# Mutating a nanobody against a KTSC domain-containing protein

A site that mixes oily and charged side chains asks two things of a binder: to cover the nonpolar surface closely, and to give polar partners to any charges it screens from water. The target here, a KTSC domain-containing protein from a Saprospiraceae bacterium, posed that problem to a 114-residue nanobody. All structures and effects below were predicted rather than measured, and real binding may differ.

Target sequence: MRHIGNIPHKNLVINVFKNDNKYILKVEIGPFEQVYKFLESDKIKGFQDIENLVNLEFTDSAFAIFDKMNAEYKKLII

Starting nanobody: QVQLVESGGGLVQAGGSLRLSCAASGSISSVIEMGWYRQAPGKQRELVAAILSSGSIEYADSVKGRFTLSRDNAKNTVYLQMNSLKPEDTAVYYCNVGTFGDYWGQGTQVTVSS

Here is the predicted structure of the unmutated complex.
Amino acid sequence: MRHIGNIPHKNLVINVFKNDNKYILKVEIGPFEQVYKFLESDKIKGFQDIENLVNLEFTDSAFAIFDKMNAEYKKLII
Amino acid sequence: QVQLVESGGGLVQAGGSLRLSCAASGSISSVIEMGWYRQAPGKQRELVAAILSSGSIEYADSVKGRFTLSRDNAKNTVYLQMNSLKPEDTAVYYCNVGTFGDYWGQGTQVTVSS
Repeated sequence: MRHIGNIPHKNLVINVFKNDNKYILKVEIGPFEQVYKFLESDKIKGFQDIENLVNLEFTDSAFAIFDKMNAEYKKLII
Repeated sequence: QVQLVESGGGLVQAGGSLRLSCAASGSISSVIEMGWYRQAPGKQRELVAAILSSGSIEYADSVKGRFTLSRDNAKNTVYLQMNSLKPEDTAVYYCNVGTFGDYWGQGTQVTVSS
């Protein structure tokens, strides 16, 4: 698995990797991460294509998912 | 490591007000949650109010309209303004910061007498 780029963000750590015929988008905050795997295709051929997917709508959704993950996490540790 | 110092607790009559503060020190990055939980004797620790990863604020239903959470980013400090206090608000209040680690203050006692 090869690191091919970082997408700067104020509150999230966002990295892109390549593994065989897959692009891997990792989005992280605190103890949580979301991993999205994309097969190489006519739409997904490089880092820039993944970076274009990481728009405001995507990051807003990622925050909502992380907040739900954290709510479940708290149930496990409190 | 993150260290949390709570203050502002105490004894107050029902209907009164208190303001809790929590100052965070150390390396604070990648914050998923910052806020307050409470625990009454014989009960489980529960959320009171928290700033979530998106920046929105979540309140427990039992405190909505009475408690206000605010943050001073320059000082890494959160405040809980507690108004219209009730005896059922009596608990130890804990500051919580969720980052890579899950950090808690030592707790501050709030006692509301009737």

Numbering is sequential along each chain, with no antibody scheme. At the start, the binder's CDR1 met target Gly30, Phe32, Phe66 and Asn70, while CDR2 lay against the target's helical Phe63 and Asp67. Binder Glu33, Asn96 and Asp102 gathered around target Lys74. Each step mutated the best design so far, called the reference, and was judged against it.

1. The modeled complex suggested that mutating phenylalanine 100 to aspartate and aspartate 102 to asparagine, both in CDR3, tightened binding relative to the starting design. Phe100 had rested on target Gly30, whereas Asp100 only grazed that loop and target Tyr73. Position 102 kept target Ile77 but gave up its salt bridge to Lys74, which gained a hydrogen bond from binder Tyr37. These contacts did not clearly explain the gain, and neither mutation could be credited alone. The pair became the reference.

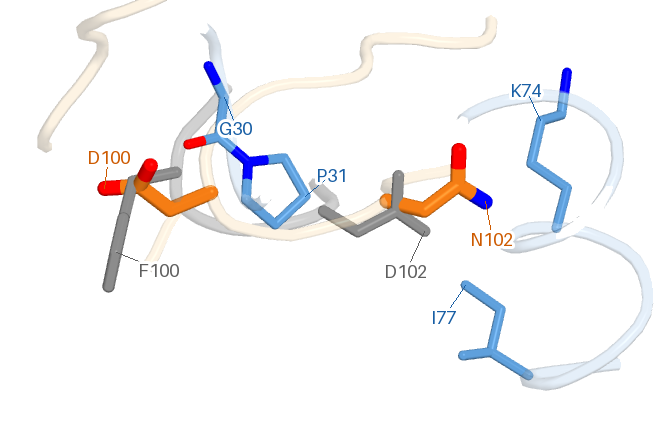
Phenylalanine 100 to aspartate and aspartate 102 to asparagine, with old side chains gray, new ones orange, and target Gly30, Pro31, Lys74 and Ile77 blue. Here and below, any dashes link polar atoms that lie close in one sampled model; the text counts only contacts that most of the models share.

2. Serine 53 to isoleucine, in CDR2, was modeled next, and it appeared to enhance binding. The serine's side-chain hydrogen bonds disappeared, but isoleucine nestled among target Ile29, Phe32, Phe63, Phe66 and Asn70 while keeping the backbone bond to Asp67. Binder Ser54 also gained hydrogen bonds to target Asp67. Covering this largely hydrophobic patch probably outweighed the loss of bonds between binder Ser30 and target Gly30. The mutation was carried forward.

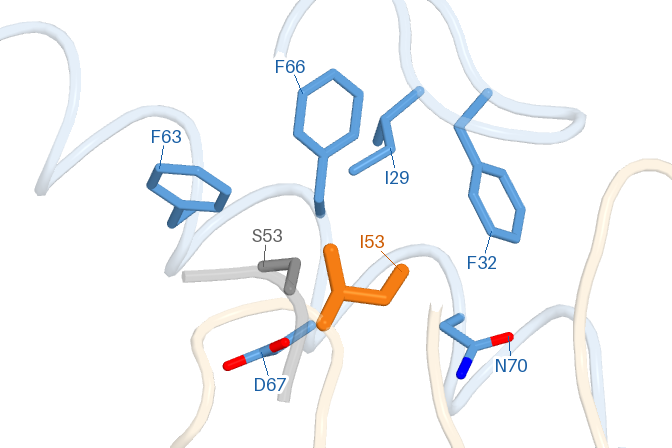
Serine 53 to isoleucine, among target Ile29, Phe32, Phe63, Phe66, Asp67 and Asn70.

3. With glutamate 33 to threonine in CDR1 and isoleucine 53 to glutamine engineered in, the binder was predicted to be a far looser partner. The model could not place it reliably, so new contacts were unknown. Threonine could not reproduce the glutamate's salt bridge to target Lys74, and glutamine offered a polar amide to an oily patch; either may have hurt. The reference stood.

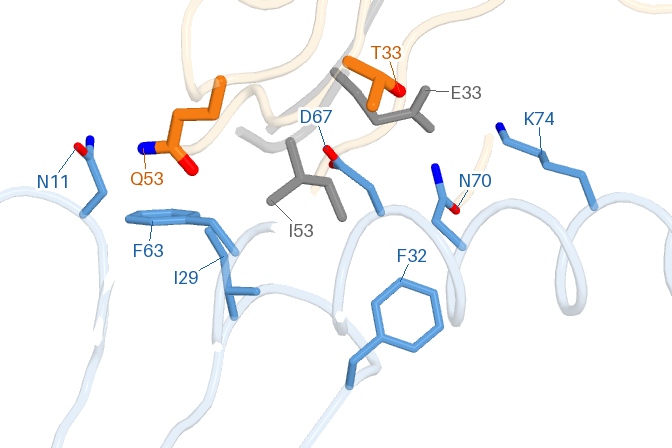
Glutamate 33 to threonine and isoleucine 53 to glutamine, overlaid on the reference pose near target Phe32, Phe63 and Lys74.

4. The model suggested that isoleucine 32 to proline in CDR1, with asparagine 96 to arginine in CDR3, greatly loosened binding. Proline extended position 32's contact from target Ile29 to Gly30 and Phe32. Arginine lay against target Lys74 and Ile78, replacing a hydrogen bond to that lysine with a potentially repulsive positive charge. Binder Ile53 also lost some packing, and the pair was dropped.

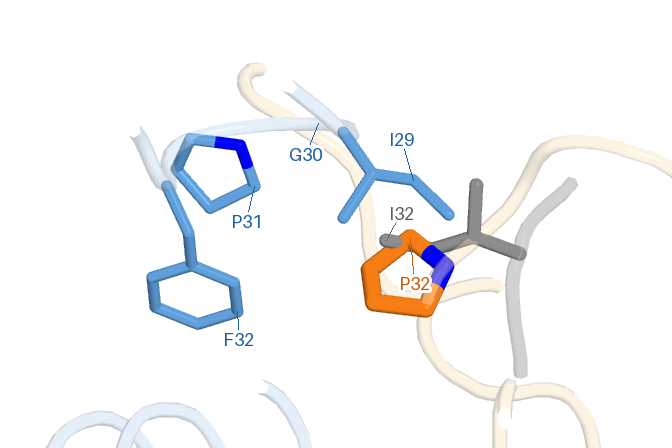
Isoleucine 32 to proline, beside target Ile29, Gly30, Pro31 and Phe32.

5. Modeled together, serine 54 to tryptophan in CDR2 and asparagine 102 to tryptophan appeared to impair binding severely. In the reference, these small residues hydrogen-bonded to target Asp67 and Lys74, respectively. No dependable arrangement emerged for the variant, though bulky rings plausibly suited neither polar role. Neither was kept.

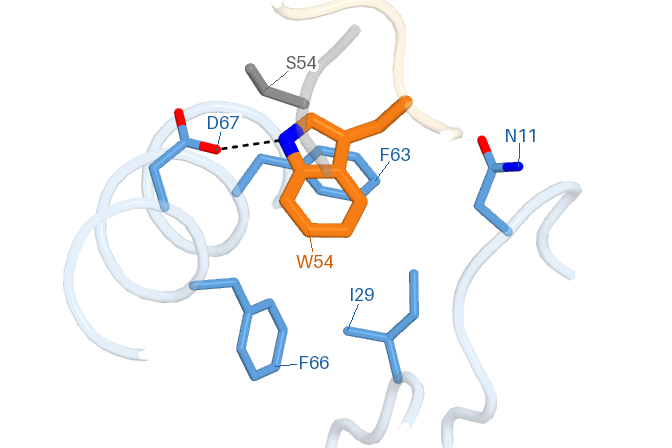
Serine 54 to tryptophan, near target Phe63, Phe66 and Asp67.

6. Once leucine 52 to isoleucine and isoleucine 53 to threonine were built into CDR2, the target was expected to find the binder a much looser partner. Leu52 had leaned on target Asp67, with Ile53 covering the aromatic patch. The variant's placement was uncertain, but threonine's smaller, more polar side chain or the altered branching at 52 could have spoiled the fit. The reference stayed.

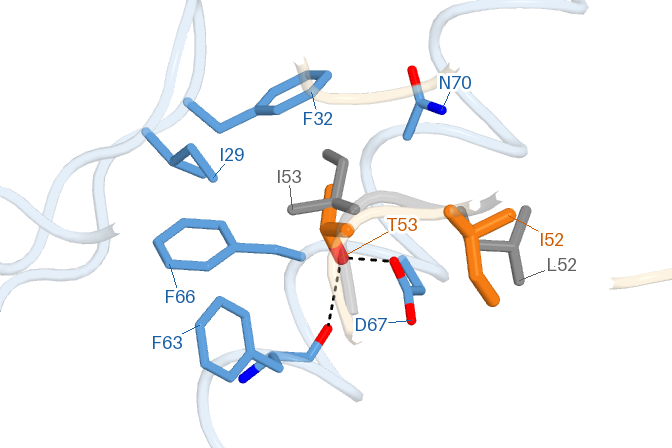
Leucine 52 to isoleucine and isoleucine 53 to threonine, with target Phe32, Phe63, Phe66 and Asp67.

7. The modeled complex suggested that aspartate 100 to arginine left binding about the same. Both side chains lay against target Gly30, and other contacts held. Since reversing the charge made so little difference, charge alone probably did not govern this position. The reference retained aspartate.

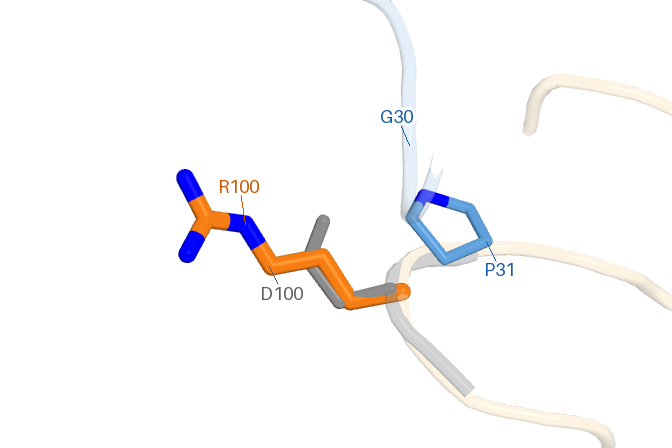
Aspartate 100 to arginine, beside target Gly30 and Pro31.

8. This step modeled leucine 52 to proline with isoleucine 53 to leucine, and binding appeared greatly impaired. The reference's contacts with target Asp67 and the hydrophobic patch could not be followed, because the variant had no trustworthy docked structure. Proline may have distorted CDR2, or leucine may have fitted poorly despite being similarly oily. Both were discarded.

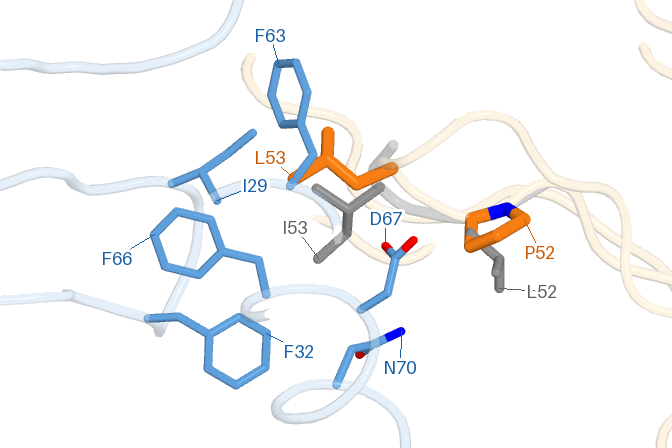
Leucine 52 to proline and isoleucine 53 to leucine, with target Ile29, Phe32, Phe63 and Asp67.

9. Engineering in serine 54 to lysine made the binder a far looser partner in the prediction. Lysine still touched target Phe63 but lost the serine's backbone and side-chain hydrogen bonds to Asp67, and formed no salt bridge in return. Binder Ile53 also slipped from target Phe32 and Asn70. An opposite charge apparently could not replace well-placed hydrogen bonds, so serine stayed.

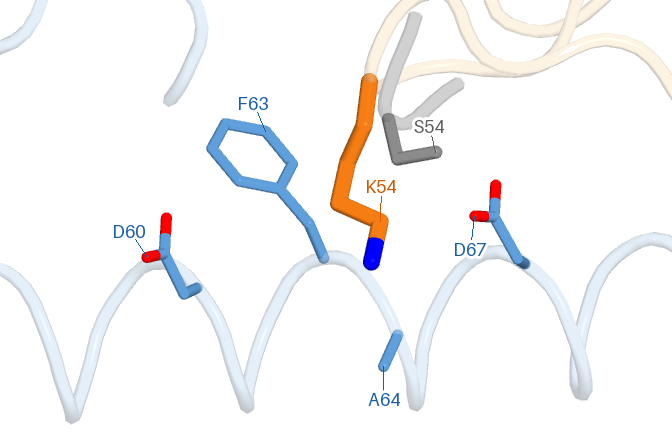
Serine 54 to lysine, near target Asp60, Phe63, Ala64 and Asp67.

10. The model indicated that methionine 34 to arginine in CDR1, with serine 54 to glycine, loosened binding sharply. Glycine lost the bonds to target Asp67 and only brushed Phe63, while binder Ile53 again shed packing. Neither residue at 34 steadily touched the target, although a charge at this usually buried position might have disturbed the fold. The reference was unchanged.

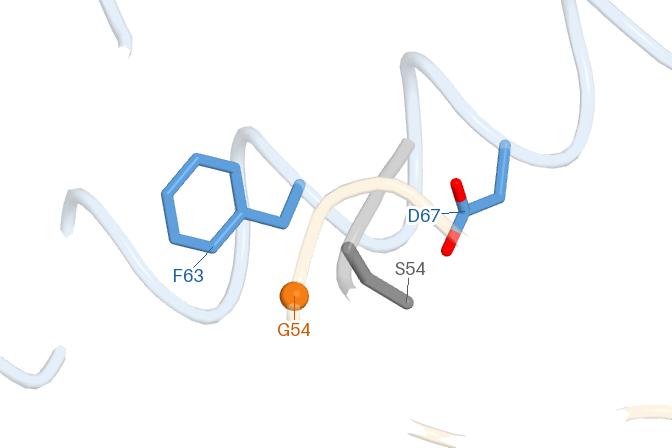
Serine 54 to glycine, with target Phe63 and Asp67.

11. When asparagine 96 to glutamine and aspartate 100 to histidine were modeled, they appeared to impair binding. Glutamine preserved the hydrogen bond to target Lys74, and histidine added one to the backbone of target Gly30. Meanwhile, Lys74 exchanged its bond with binder Asn102 for one with binder Tyr37. The contacts gave no clear reason for the decline, and the pair was set aside.

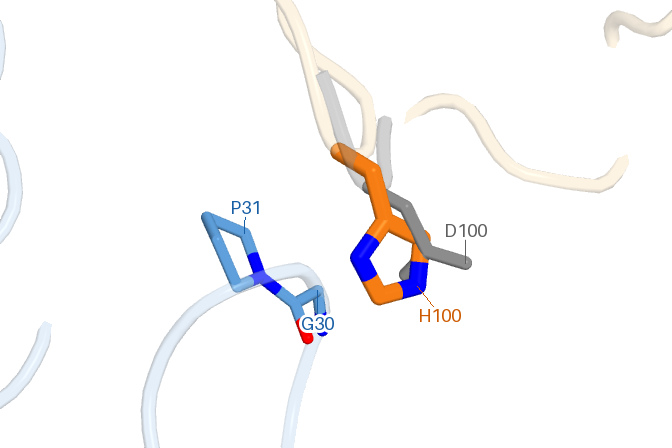
Aspartate 100 to histidine, next to target Gly30 and Pro31.

12. With isoleucine 53 to serine and asparagine 102 to aspartate, both returns to starting residues, the binder was computed to be a much looser partner. Asp102 regained its salt bridge to target Lys74, but Ser53 retained only Phe63 of the target's hydrophobic patch, and binder Ser54 let go of target Asp67. Binder Ile32 took up some of the vacated surface, apparently without compensating. Neither reversal was kept.

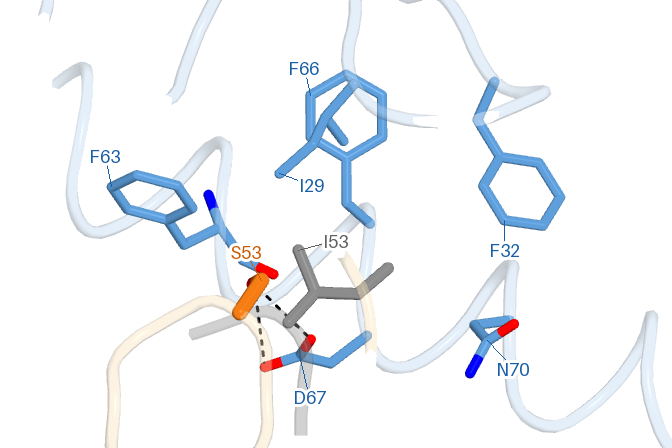
Isoleucine 53 to serine, among target Ile29, Phe32, Phe63, Phe66 and Asp67.

13. The modeled complex suggested that leucine 52 to phenylalanine with aspartate 100 to histidine greatly loosened binding. Phenylalanine still rested on target Asp67, and histidine again bonded to the backbone of target Gly30. However, binder Ile53 lost target Phe32, Phe66 and Asn70. The larger ring may have displaced its neighbor, though it was not tested alone. The reference held.

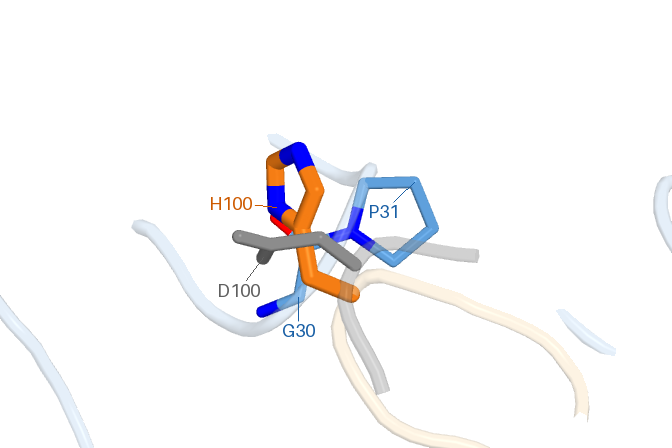
Aspartate 100 to histidine, shown with target Gly30 and Pro31.

14. Aspartate 100 to asparagine was modeled alone, and it appeared to weaken binding. The amide sat against target Gly30 just as the carboxylate had, so the contacts left the result unexplained. A need for negative charge was unlikely, given that arginine had been tolerated. Asparagine was not adopted.

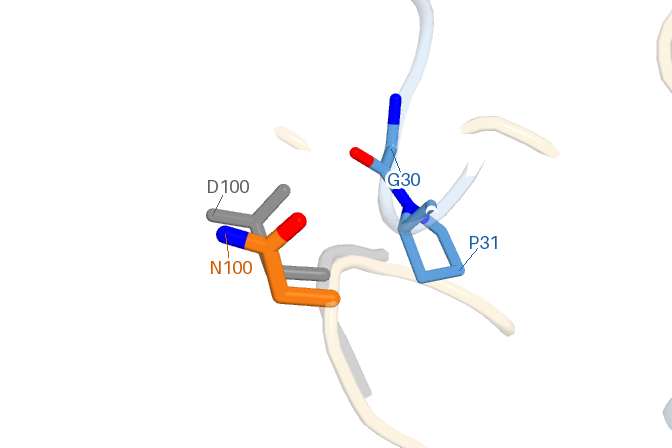
Aspartate 100 to asparagine, beside target Gly30 and Pro31.

15. Given asparagine 102 to tryptophan alone, the binder was predicted to be a far looser partner. The ring lay against target Lys74 and Ile77, but the lysine lost its hydrogen bonds from binder positions 96 and 102. Nonpolar contact was probably a poor exchange for oxygen atoms that satisfied a charged amine. Asn102 remained.

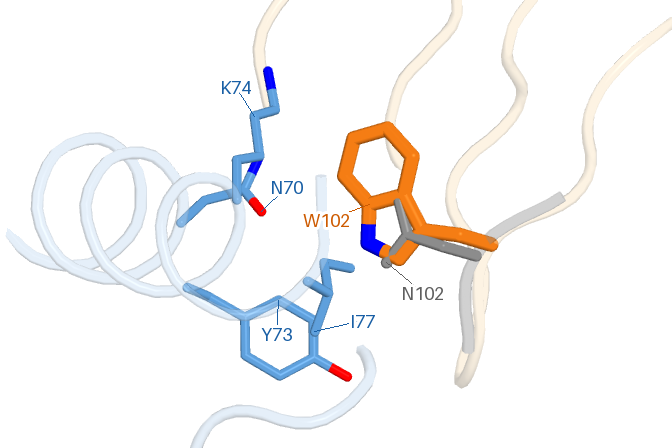
Asparagine 102 to tryptophan, with target Asn70, Tyr73, Lys74 and Ile77.

16. The model suggested that isoleucine 53 to glycine loosened binding drastically. All of this position's hydrophobic packing vanished, and glycine made only a backbone hydrogen bond to target Asn11. Binder Ser54 and Asn102 also lost their bonds to target Asp67 and Lys74. Isoleucine thus seemed both to fill the patch and to position other contacts, and it was retained.

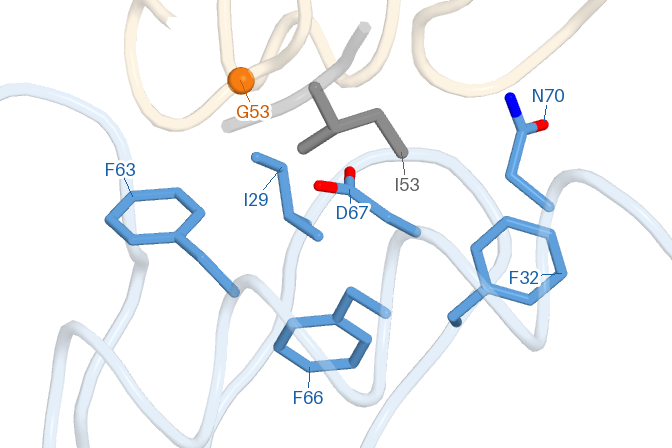
Isoleucine 53 to glycine, facing target Ile29, Phe32, Phe63 and Phe66.

17. Modeled as a pair, valine 31 to isoleucine in CDR1 and aspartate 100 to lysine appeared to enhance binding. Position 31 had no lasting target contact before or after, and lysine lay on target Gly30 as aspartate had. The visible gain was binder Glu33 settling against target Asn70. A subtle loop adjustment was possible, but neither mutation could be singled out. Both entered the reference.

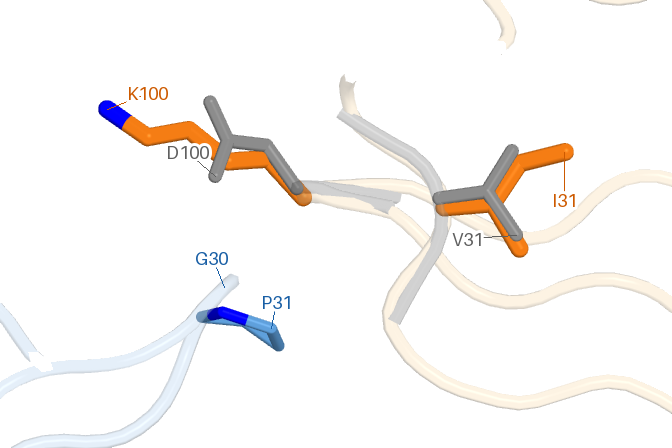
Valine 31 to isoleucine and aspartate 100 to lysine, with target Gly30 and Pro31.

18. After isoleucine 32 to leucine and asparagine 96 to alanine were introduced, the target was expected to find the binder a much looser partner. Leucine kept target Ile29 and added Gly30, which binder Lys100 left. Alanine could not hydrogen-bond to target Lys74, and binder Asn102 lost its bond there too. Depriving that lysine of partners plausibly contributed, and the pair was rejected.

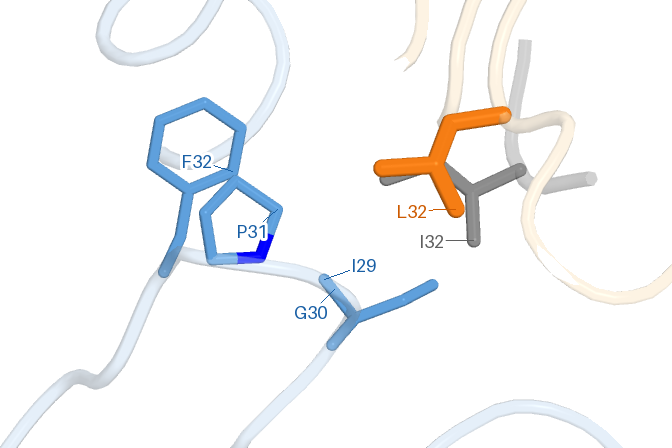
Isoleucine 32 to leucine, near target Ile29, Gly30, Pro31 and Phe32.

19. The prediction suggested that serine 54 to threonine greatly loosened binding. Serine had touched target Phe63 and hydrogen-bonded to Asp67, whereas the variant could not be positioned with any certainty. Threonine kept the hydroxyl, so its extra methyl group may have crowded the site or shifted the loop. The reference stood.

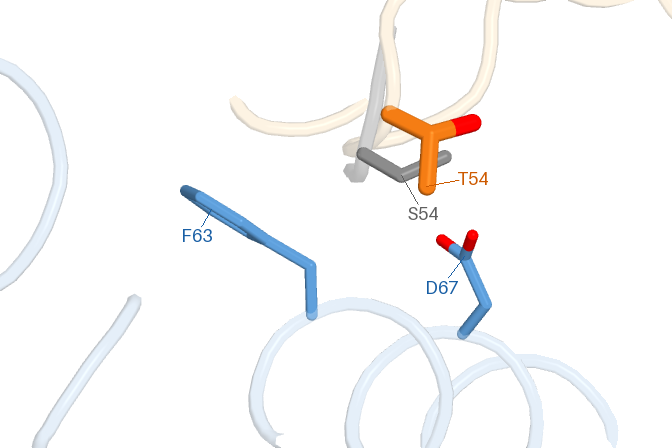
Serine 54 to threonine, beside target Phe63 and Asp67.

The best design came from step 17 and differed from the start by Ile31, Ile53, Lys100 and Asn102. It was predicted to bind far better than the starting nanobody, with a confidently modeled interface.

Final nanobody: QVQLVESGGGLVQAGGSLRLSCAASGSISSIIEMGWYRQAPGKQRELVAAILISGSIEYADSVKGRFTLSRDNAKNTVYLQMNSLKPEDTAVYYCNVGTKGNYWGQGTQVTVSS

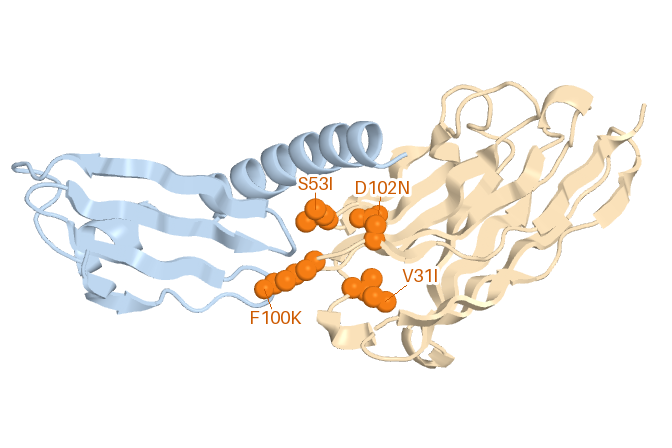
The whole final complex, with the target pale blue, the binder pale orange and side chains that differ from the start as orange spheres.

The predictions favored a binder anchored through CDR2, with isoleucine at 53 filling the patch formed by target Ile29, Phe32, Phe63 and Phe66. Beside it, they favored a small hydrogen-bonding serine at 54 against target Asp67, where even threonine fared badly. Leucine remained the safest choice at 52, although its replacements were only tested alongside other mutations.

Around target Lys74, the models favored oxygen-bearing partners: binder Glu33 for a salt bridge, and Asn96 and Asn102 for hydrogen bonds. Binder position 100, against target Gly30, accepted either charge but followed no simple rule. The changes to avoid were small or polar residues at 53, larger ones at 54, and replacements that took hydrogen bonds away from target Lys74, even when they added nonpolar contact.